# Tuning a minibinder against a Bacillota N-acetyltransferase

The target was an N-acetyltransferase from Bacillota: MLSINDLPGYEQVPREHRDYQIDWLHPDDIEQIVALETGFFPEPLTITKLTQLIQEPHTCYIVVRDGKQVIGYIGFQYFLAAAHTISMAVHAGYRREALATVIQKTADAVAKKHGARWFTGEVRVSNEPQLRFLRGLGWHEIGRCENFFKNGEDAIVVWNWL

The starting design was a 74-residue minibinder: KIDLSDSTFEFLLRLAKNVEVLAKKDPSKPDGPDFRRELKEFAESVRELAKDNERARKVLKLIQKAAGLDVEAV

In silico complex, binder last:
Amino acid sequence: MLSINDLPGYEQVPREHRDYQIDWLHPDDIEQIVALETGFFPEPLTITKLTQLIQEPHTCYIVVRDGKQVIGYIGFQYFLAAAHTISMAVHAGYRREALATVIQKTADAVAKKHGARWFTGEVRVSNEPQLRFLRGLGWHEIGRCENFFKNGEDAIVVWNWL
Amino acid sequence: KIDLSDSTFEFLLRLAKNVEVLAKKDPSKPDGPDFRRELKEFAESVRELAKDNERARKVLKLIQKAAGLDVEAV
């Protein structure tokens, strides 16, 4: 597995985050990621599901650590011209927008290396912080899917050209 | 060769739904590249898989219908 530090754009990490380690998900990260999922999402990934996902082809998880602590992550899938977010979160005790920006930009670079030309996802209509973050990155809100999530919540469909 | 496991198929179904939403975008309000051209190119890529894969055929039909493209025999 290539080190994520060998990918283009590592030198563009904001100065306040250069002491953090950006890497591929290691199995030892799974419990911490599930803990973050449980704190942020009504329908969090389970340990079993995440263990399965990291073994799937065309699936990628990027983790940011402060020492041994996972402080942020993104999981996504890529297929032909498309990339699609599984989930993303930043630990509540950290600067959210700056770290989320690094995480998303790294995922964009990885997806582009695999041939993706666009990145899409579904954000709960109640998740205003994520919608504001993506708008700040220039993502488009292209529509709404009614009753998309298991609890009946609508999704905003988001889209970014890579 | 692309693996079409259950997880990959679920991924493709979600993409087809997003293509449907994208295809309904008003073309008189451009926000980026030509959306219709990109949908057509993506559908063409899926068609190559559909020659040998029933799950890919289902995704292709959904994308073509969503985008207003004719369903084409392979």
């Amino acid at each position: 597995m290539l080190s994520i530090n060998d990918l283009p754009g590592y030198e563009q990490v904001p100065r306040e985050h250069r002491d953090y380690q950006i890497d591929w998900l290691h199995p030892d990260d799974i419990e911490q990621i599930v803990a973050l999922e449980t704190g942020f999402f009504p329908e969090p990934l389970t340990i079993t599901k995440l263990t399965q996902l990291i073994q799937e082809p065309h699936t990628c998880y990027i983790v940011v650590r402060d020492g041994k602590q996972v402080i942020g992550y993104i999981g996504f899938q890529y297929f032909l011209a498309a990339a699609h977010t599984i989930s993303m979160a930043v630990h509540a005790g950290y600067r959210r927008e700056a770290l989320a920006t690094v995480i998303q930009k790294t995922a964009d670079a990885v997806a582009k290396k695999h041939g993706a030309r666009w990145f899409t996802g579904e954000v709960r209509v109640s998740n205003e912080p994520q919608l504001r973050f993506l708008r700040g990155l220039g993502w488009h809100e292209i529509g709404r899917c009614e009753n998309f999530f298991k609890n009946g919540e609508d999704a905003i469909v988001v889209w970014n050209w890579l | 060769k692309i693996d079409l496991s259950d997880s990959t198929f679920e991924f493709l179904l979600r993409l087809a739904k997003n293509v449907e939403v994208l295809a309904k975008k008003d073309p008189s309000k451009p926000d980026g590249p030509d959306f219709r051209r990109e949908l057509k190119e993506f559908a063409e890529s899926v068609r190559e898989l559909a020659k040998d894969n029933e799950r890919a055929r289902k995704v292709l039909k959904l994308i073509q219908k969503a985008a207003g493209l004719d369903v084409e025999a392979v």

The site was mostly strands and loops. The binder's first helix ran from target Q77, F79 and H84 past T120 and E122 to I142 and W159. Its second helix lay against target L80, R117, W118 and W161. All structures and outcomes here were computed, and none was confirmed by experiment.

## The two helices and their connecting loop

The first candidate, E10D/K17I/E38I, was predicted to bind far worse than the starting design. Binder E10 had only grazed target K49, K17 had rested on C145, and E38 had packed on W161 and formed a salt bridge with R117. Isoleucine cannot make that bridge, but the complex could not be modelled reliably and no single mutation could be blamed.

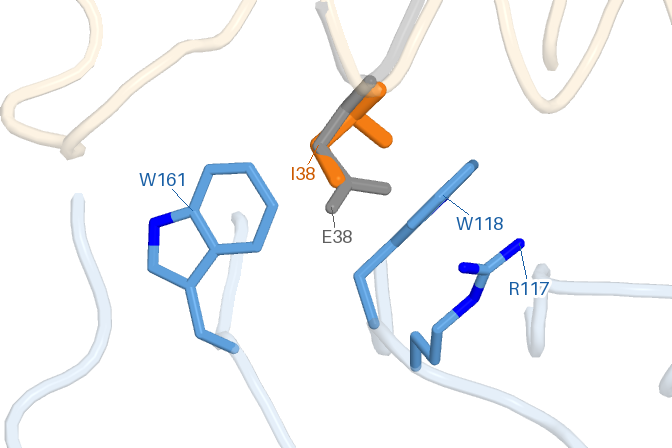
E38I near target R117, W118 and W161, with the old side chain gray, the new one orange and target residues blue. These views use one predicted model apiece and draw its polar contacts as dashes; the discussion ignores those that don't recur across predictions.

What N18D/L22E did to predicted binding was reduce it. Binder N18 had hydrogen-bonded to target T120 and E122, whereas aspartate lost those bonds and put a negative charge beside E122. Glutamate at 22 kept leucine's contact with target I142 but lost W159. Charge repulsion and poorer hydrophobic packing may both have contributed.

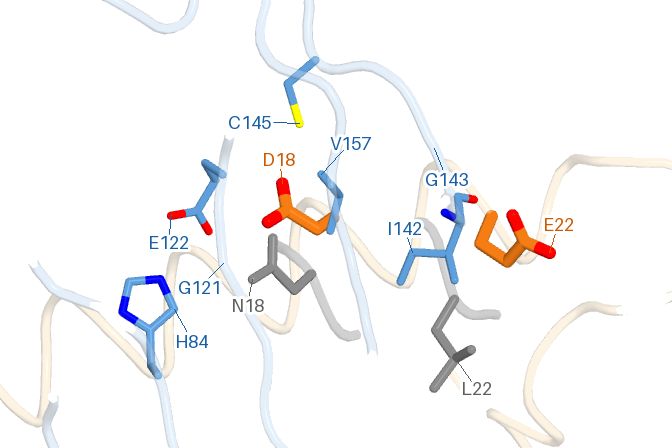
N18D/L22E with target E122, I142 and V157.

As for N18W/F35M, predicted binding stayed about the same. Binder W18 traded hydrogen bonds for packing on target W118, T120 and V157. M35 kept phenylalanine's contact with target W161 and also reached H140, I142 and W159. The added packing perhaps offset the lost bonds, and the starting design remained the best so far.

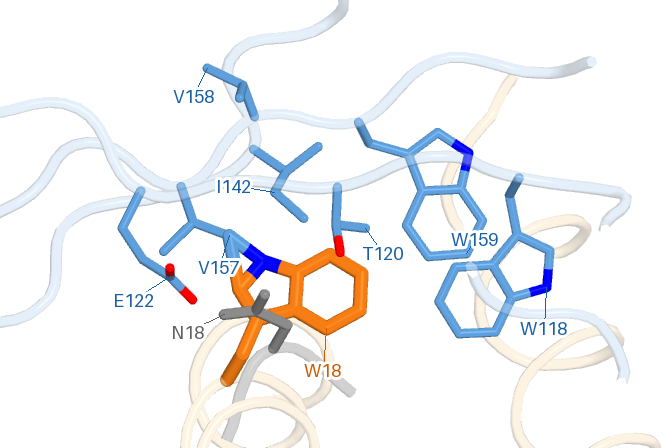
N18W with target W118, T120, E122 and V157.

The V21I variant was also predicted to bind about as well. Valine had packed on target I142, G143 and V157, while the larger isoleucine sat on G143 and C145. The extra carbon seemed merely to shift the contacts.

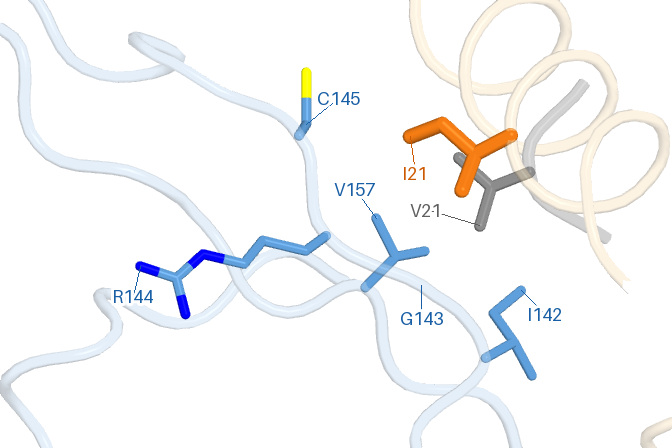
V21I with target I142, G143, C145 and V157.

D31M did essentially nothing to predicted binding. Binder D31, in the connecting loop, had made a backbone hydrogen bond with target H140, whereas methionine only brushed I142 and W161. That bond was apparently dispensable.

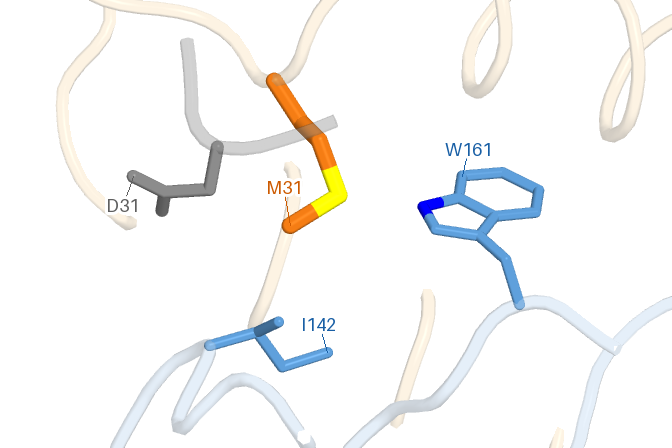
D31M with target I142 and W161, the old binder laid onto the new pose.

With D3S/F35Y, the binder was expected to hold the target about as tightly as before. Serine gave up binder D3's contact with target P57. Tyrosine packed on target W161 as phenylalanine had, and its hydroxyl found no partner on the target.

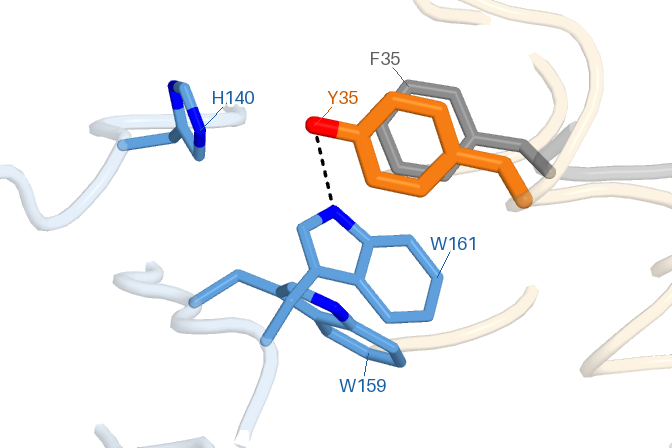
F35Y with target H140, W159 and W161.

The F35R variant was predicted to bind better and became the best design so far. Arginine still packed on target W161, and its flat, charged tip can suit a tryptophan ring. Elsewhere, binder L22 reached W161, D31 gained a backbone hydrogen bond with it, and F42 met target A81. The benefit may therefore have come partly from the neighbours settling differently.

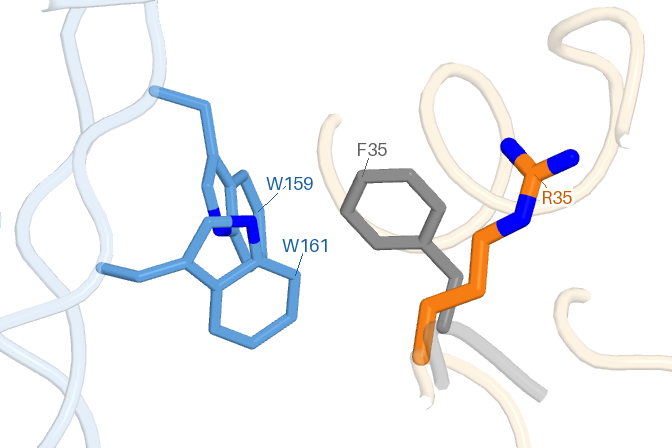
F35R with target W159 and W161.

## The face around target Q77, F79 and H84

What R14K/S45Q did to predicted binding was improve it, and both mutations were carried forward. Binder R14 had by then been hydrogen-bonded to target Q77, while lysine only grazed H84 and F148. Glutamine at 45 kept serine's packing on target L80 and was long enough to hydrogen-bond to the A81 backbone. That bond was a plausible source of the gain, though neither mutation was tested alone.

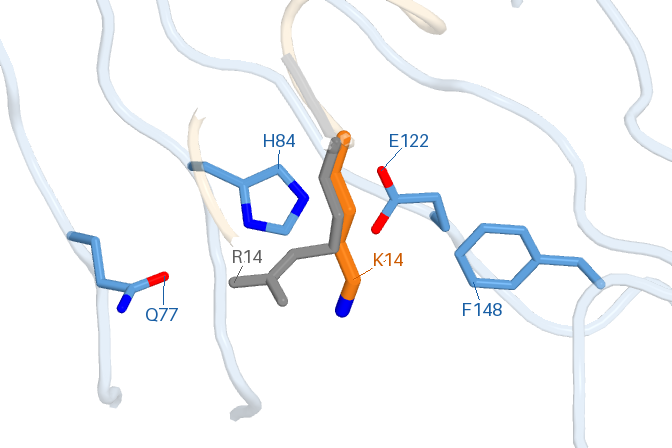
R14K with target Q77, H84, E122 and F148.

For S5T/F11M/D31E, the prediction was looser binding than the best design so far. Binder T5 kept the hydrogen bond to target E56 and added packing on P57. M11 retained target Q77, F79 and H84 but lost Y78, and E31 lost its hold on H140. Either loss could have mattered, although D31M had shed an H140 bond without evident cost.

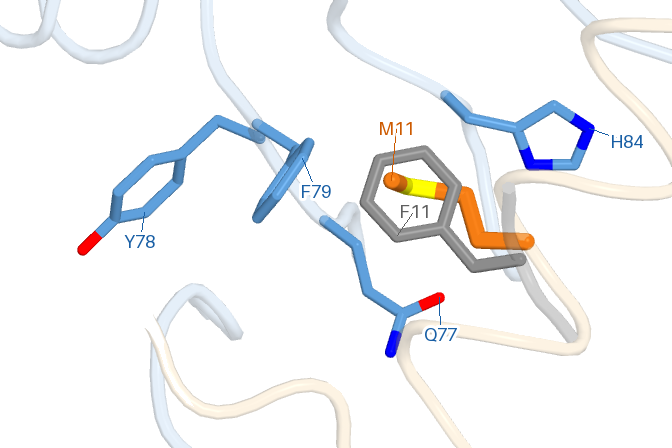
F11M with target Q77, Y78, F79 and H84.

The I2F/F11Y/V19L variant was predicted to bind far worse. Binder I2 had packed on target H58, F79 and L80, while phenylalanine kept only F79. Y11 preserved the old ring's contacts and added a hydrogen bond to the target's A82 backbone. L19, like valine, scarcely met target W118 and W159. Binder L15, N18 and L22 also lost contacts, suggesting that the bulkier residues had unsettled the first helix.

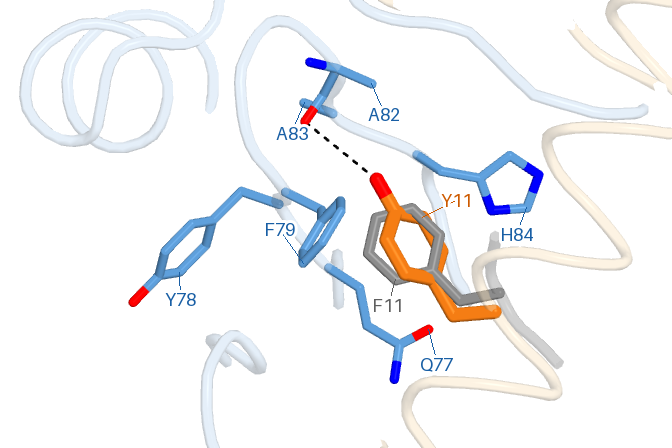
F11Y with target Q77, F79, A82 and H84.

F11Y/L12T/L15I improved predicted binding and became the best design so far. This time binder Y11 packed on target Q77, H84 and I86, leaving Y78 and F79. T12 stayed on target F79, and I15 kept A82, H84 and W118. Binder K14 now packed on target H84 and F148, and V19 on W118. The reshaped helix face may have seated better as a whole. Since F11Y had also appeared in a much poorer candidate, its value could not be judged apart from its companions.

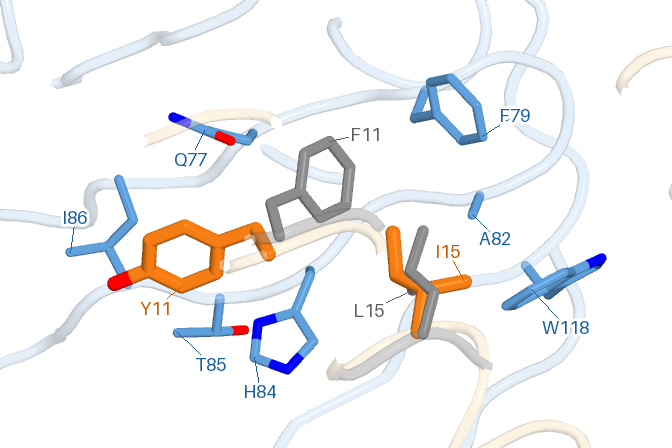
F11Y and L15I with target Q77, A82, H84, I86 and W118.

With K1N/Y11A/K17I, the modelled binding was far looser. Binder position 1 had no lasting target contact either way, and position 17 only skimmed target C145. Alanine at 11 kept target Q77 but lost H84 and I86, while binder I15 and V19 came off W118. Removing the ring was a plausible cause, but K17I had also been in the first candidate and could not be cleared.

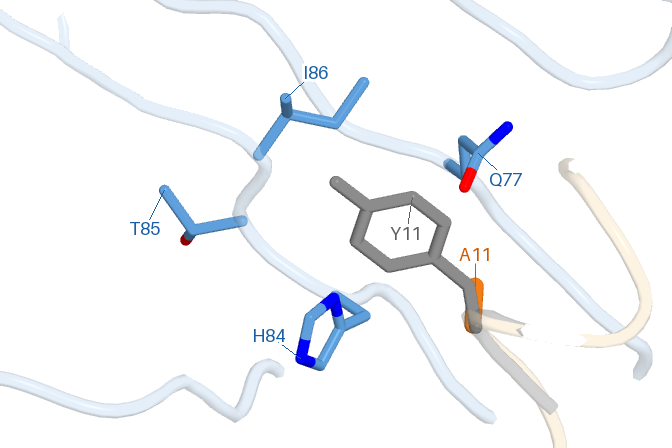
Y11A with target Q77, H84 and I86.

## The binder's N-terminal region and its neighbours

The S7A variant was predicted to bind about as well as the best design so far. Alanine kept serine's packing on target E56 but lacked the hydroxyl that had bonded to Q77. Binder T8 gained a hydrogen bond to E56, which may have compensated.

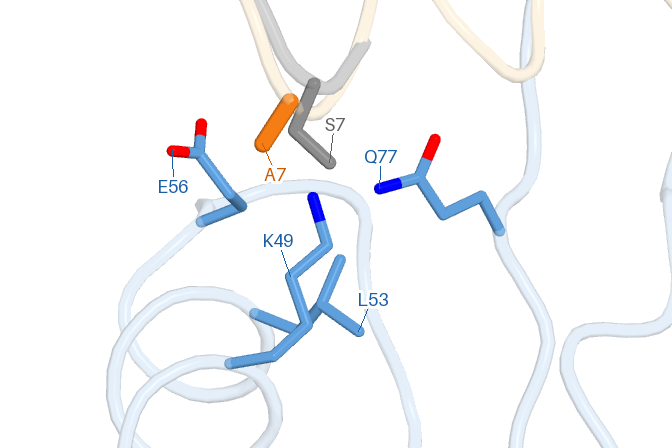
S7A with target K49, L53, E56 and Q77.

S5N/D31S/F42V reduced predicted binding greatly. Binder S5 had hydrogen-bonded to target E56, D31 had rested on H140, and F42 had spanned F79, L80, A81, A82 and W118. No dependable complex emerged, so the new contacts were unknown. Valine would fill much less of that largely hydrophobic patch, making F42V the likeliest, though unproven, cause.

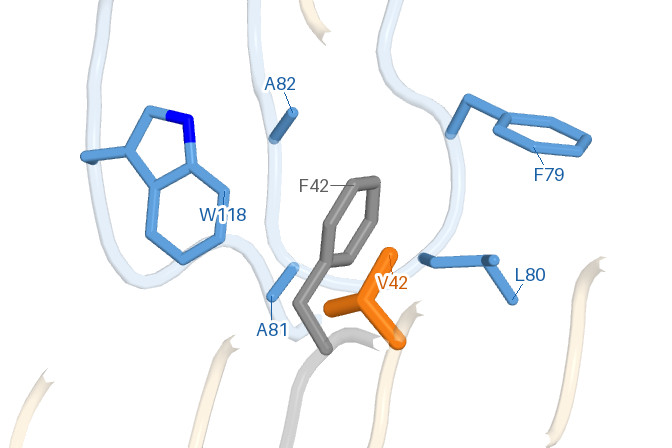
F42V with target F79, L80, A81, A82 and W118.

As for I2E/Y11K/K14I, predicted binding was about unchanged. Binder E2 lost isoleucine's packing on target H58, F79 and L80. K11 kept only target Q77, and I14 kept H84 but lost F148. The contacts did not explain this tolerance, but a ring at 11 was evidently not essential in this combination.

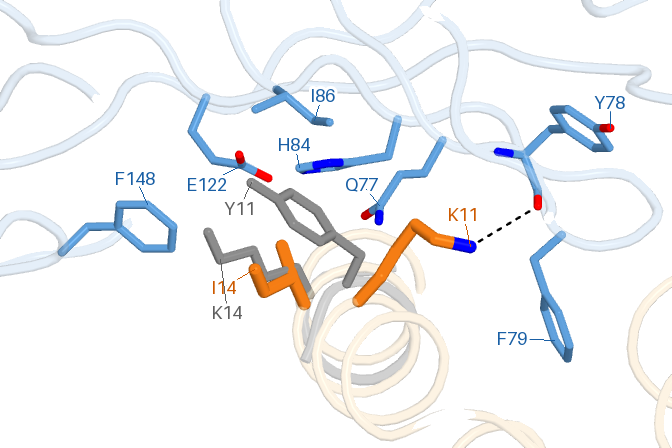
Y11K and K14I with target Q77, H84, I86 and F148.

The Y11P variant was predicted to bind far worse. Tyrosine had packed on target Q77, H84 and I86, and with proline the binder could not be placed reliably. Proline lacks the backbone NH that a helix uses for hydrogen bonding, so it probably distorted the first helix as well as removing that packing.

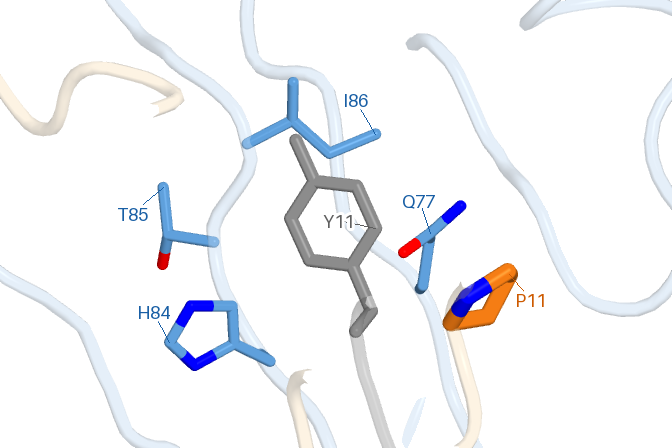
Y11P with target Q77, H84, T85 and I86.

## The whole interface

The best design overall carried F11Y/L12T/R14K/L15I/F35R/S45Q. Its interface was modelled with confidence, and it was predicted to bind far better than the starting design.

Its sequence was: KIDLSDSTFEYTLKIAKNVEVLAKKDPSKPDGPDRRRELKEFAEQVRELAKDNERARKVLKLIQKAAGLDVEAV

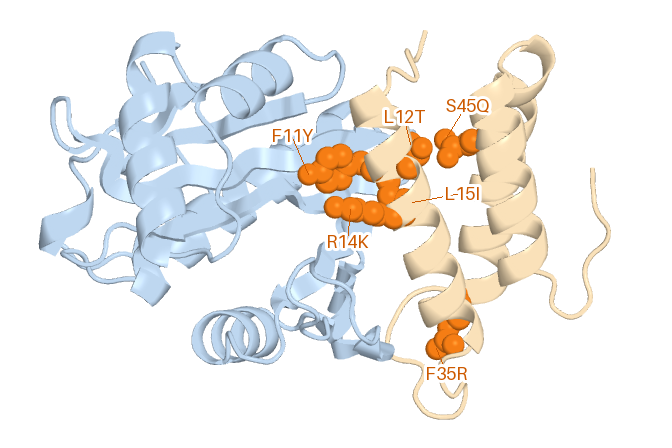
The final complex, with the target pale blue, the binder pale orange and side chains that differ from the start as orange spheres.

The predictions favored a continuous hydrophobic contact, with polar groups placed where they had partners. On the first helix, binder Y11 and I15 covered target Q77, A82, H84, I86 and W118, while V21 and L22 covered I142, V157, W159 and W161. Position 11 appeared to suit tyrosine or phenylalanine, though lysine was tolerated in one combination. Between these patches, uncharged N18 hydrogen-bonded to target T120 and E122.

On the second helix, the favored design kept a large hydrophobic F42 against target F79 to A82 and W118, and an acidic E38 opposite R117. Glutamine at 45, arriving with K14, reached the target's A81 backbone. Arginine at 35 was the only mutation shown to help on its own, although it made no steady target contact in the final model. Binder positions 7 and 31 each accepted a substitution with little effect.

The predictions argued most directly against proline at 11. With less certainty, because the mutations came in groups, they disfavored acidic residues at 18 and 22, small side chains at 11 and 42, added bulk at 2 and 19, and isoleucine at 17 and 38.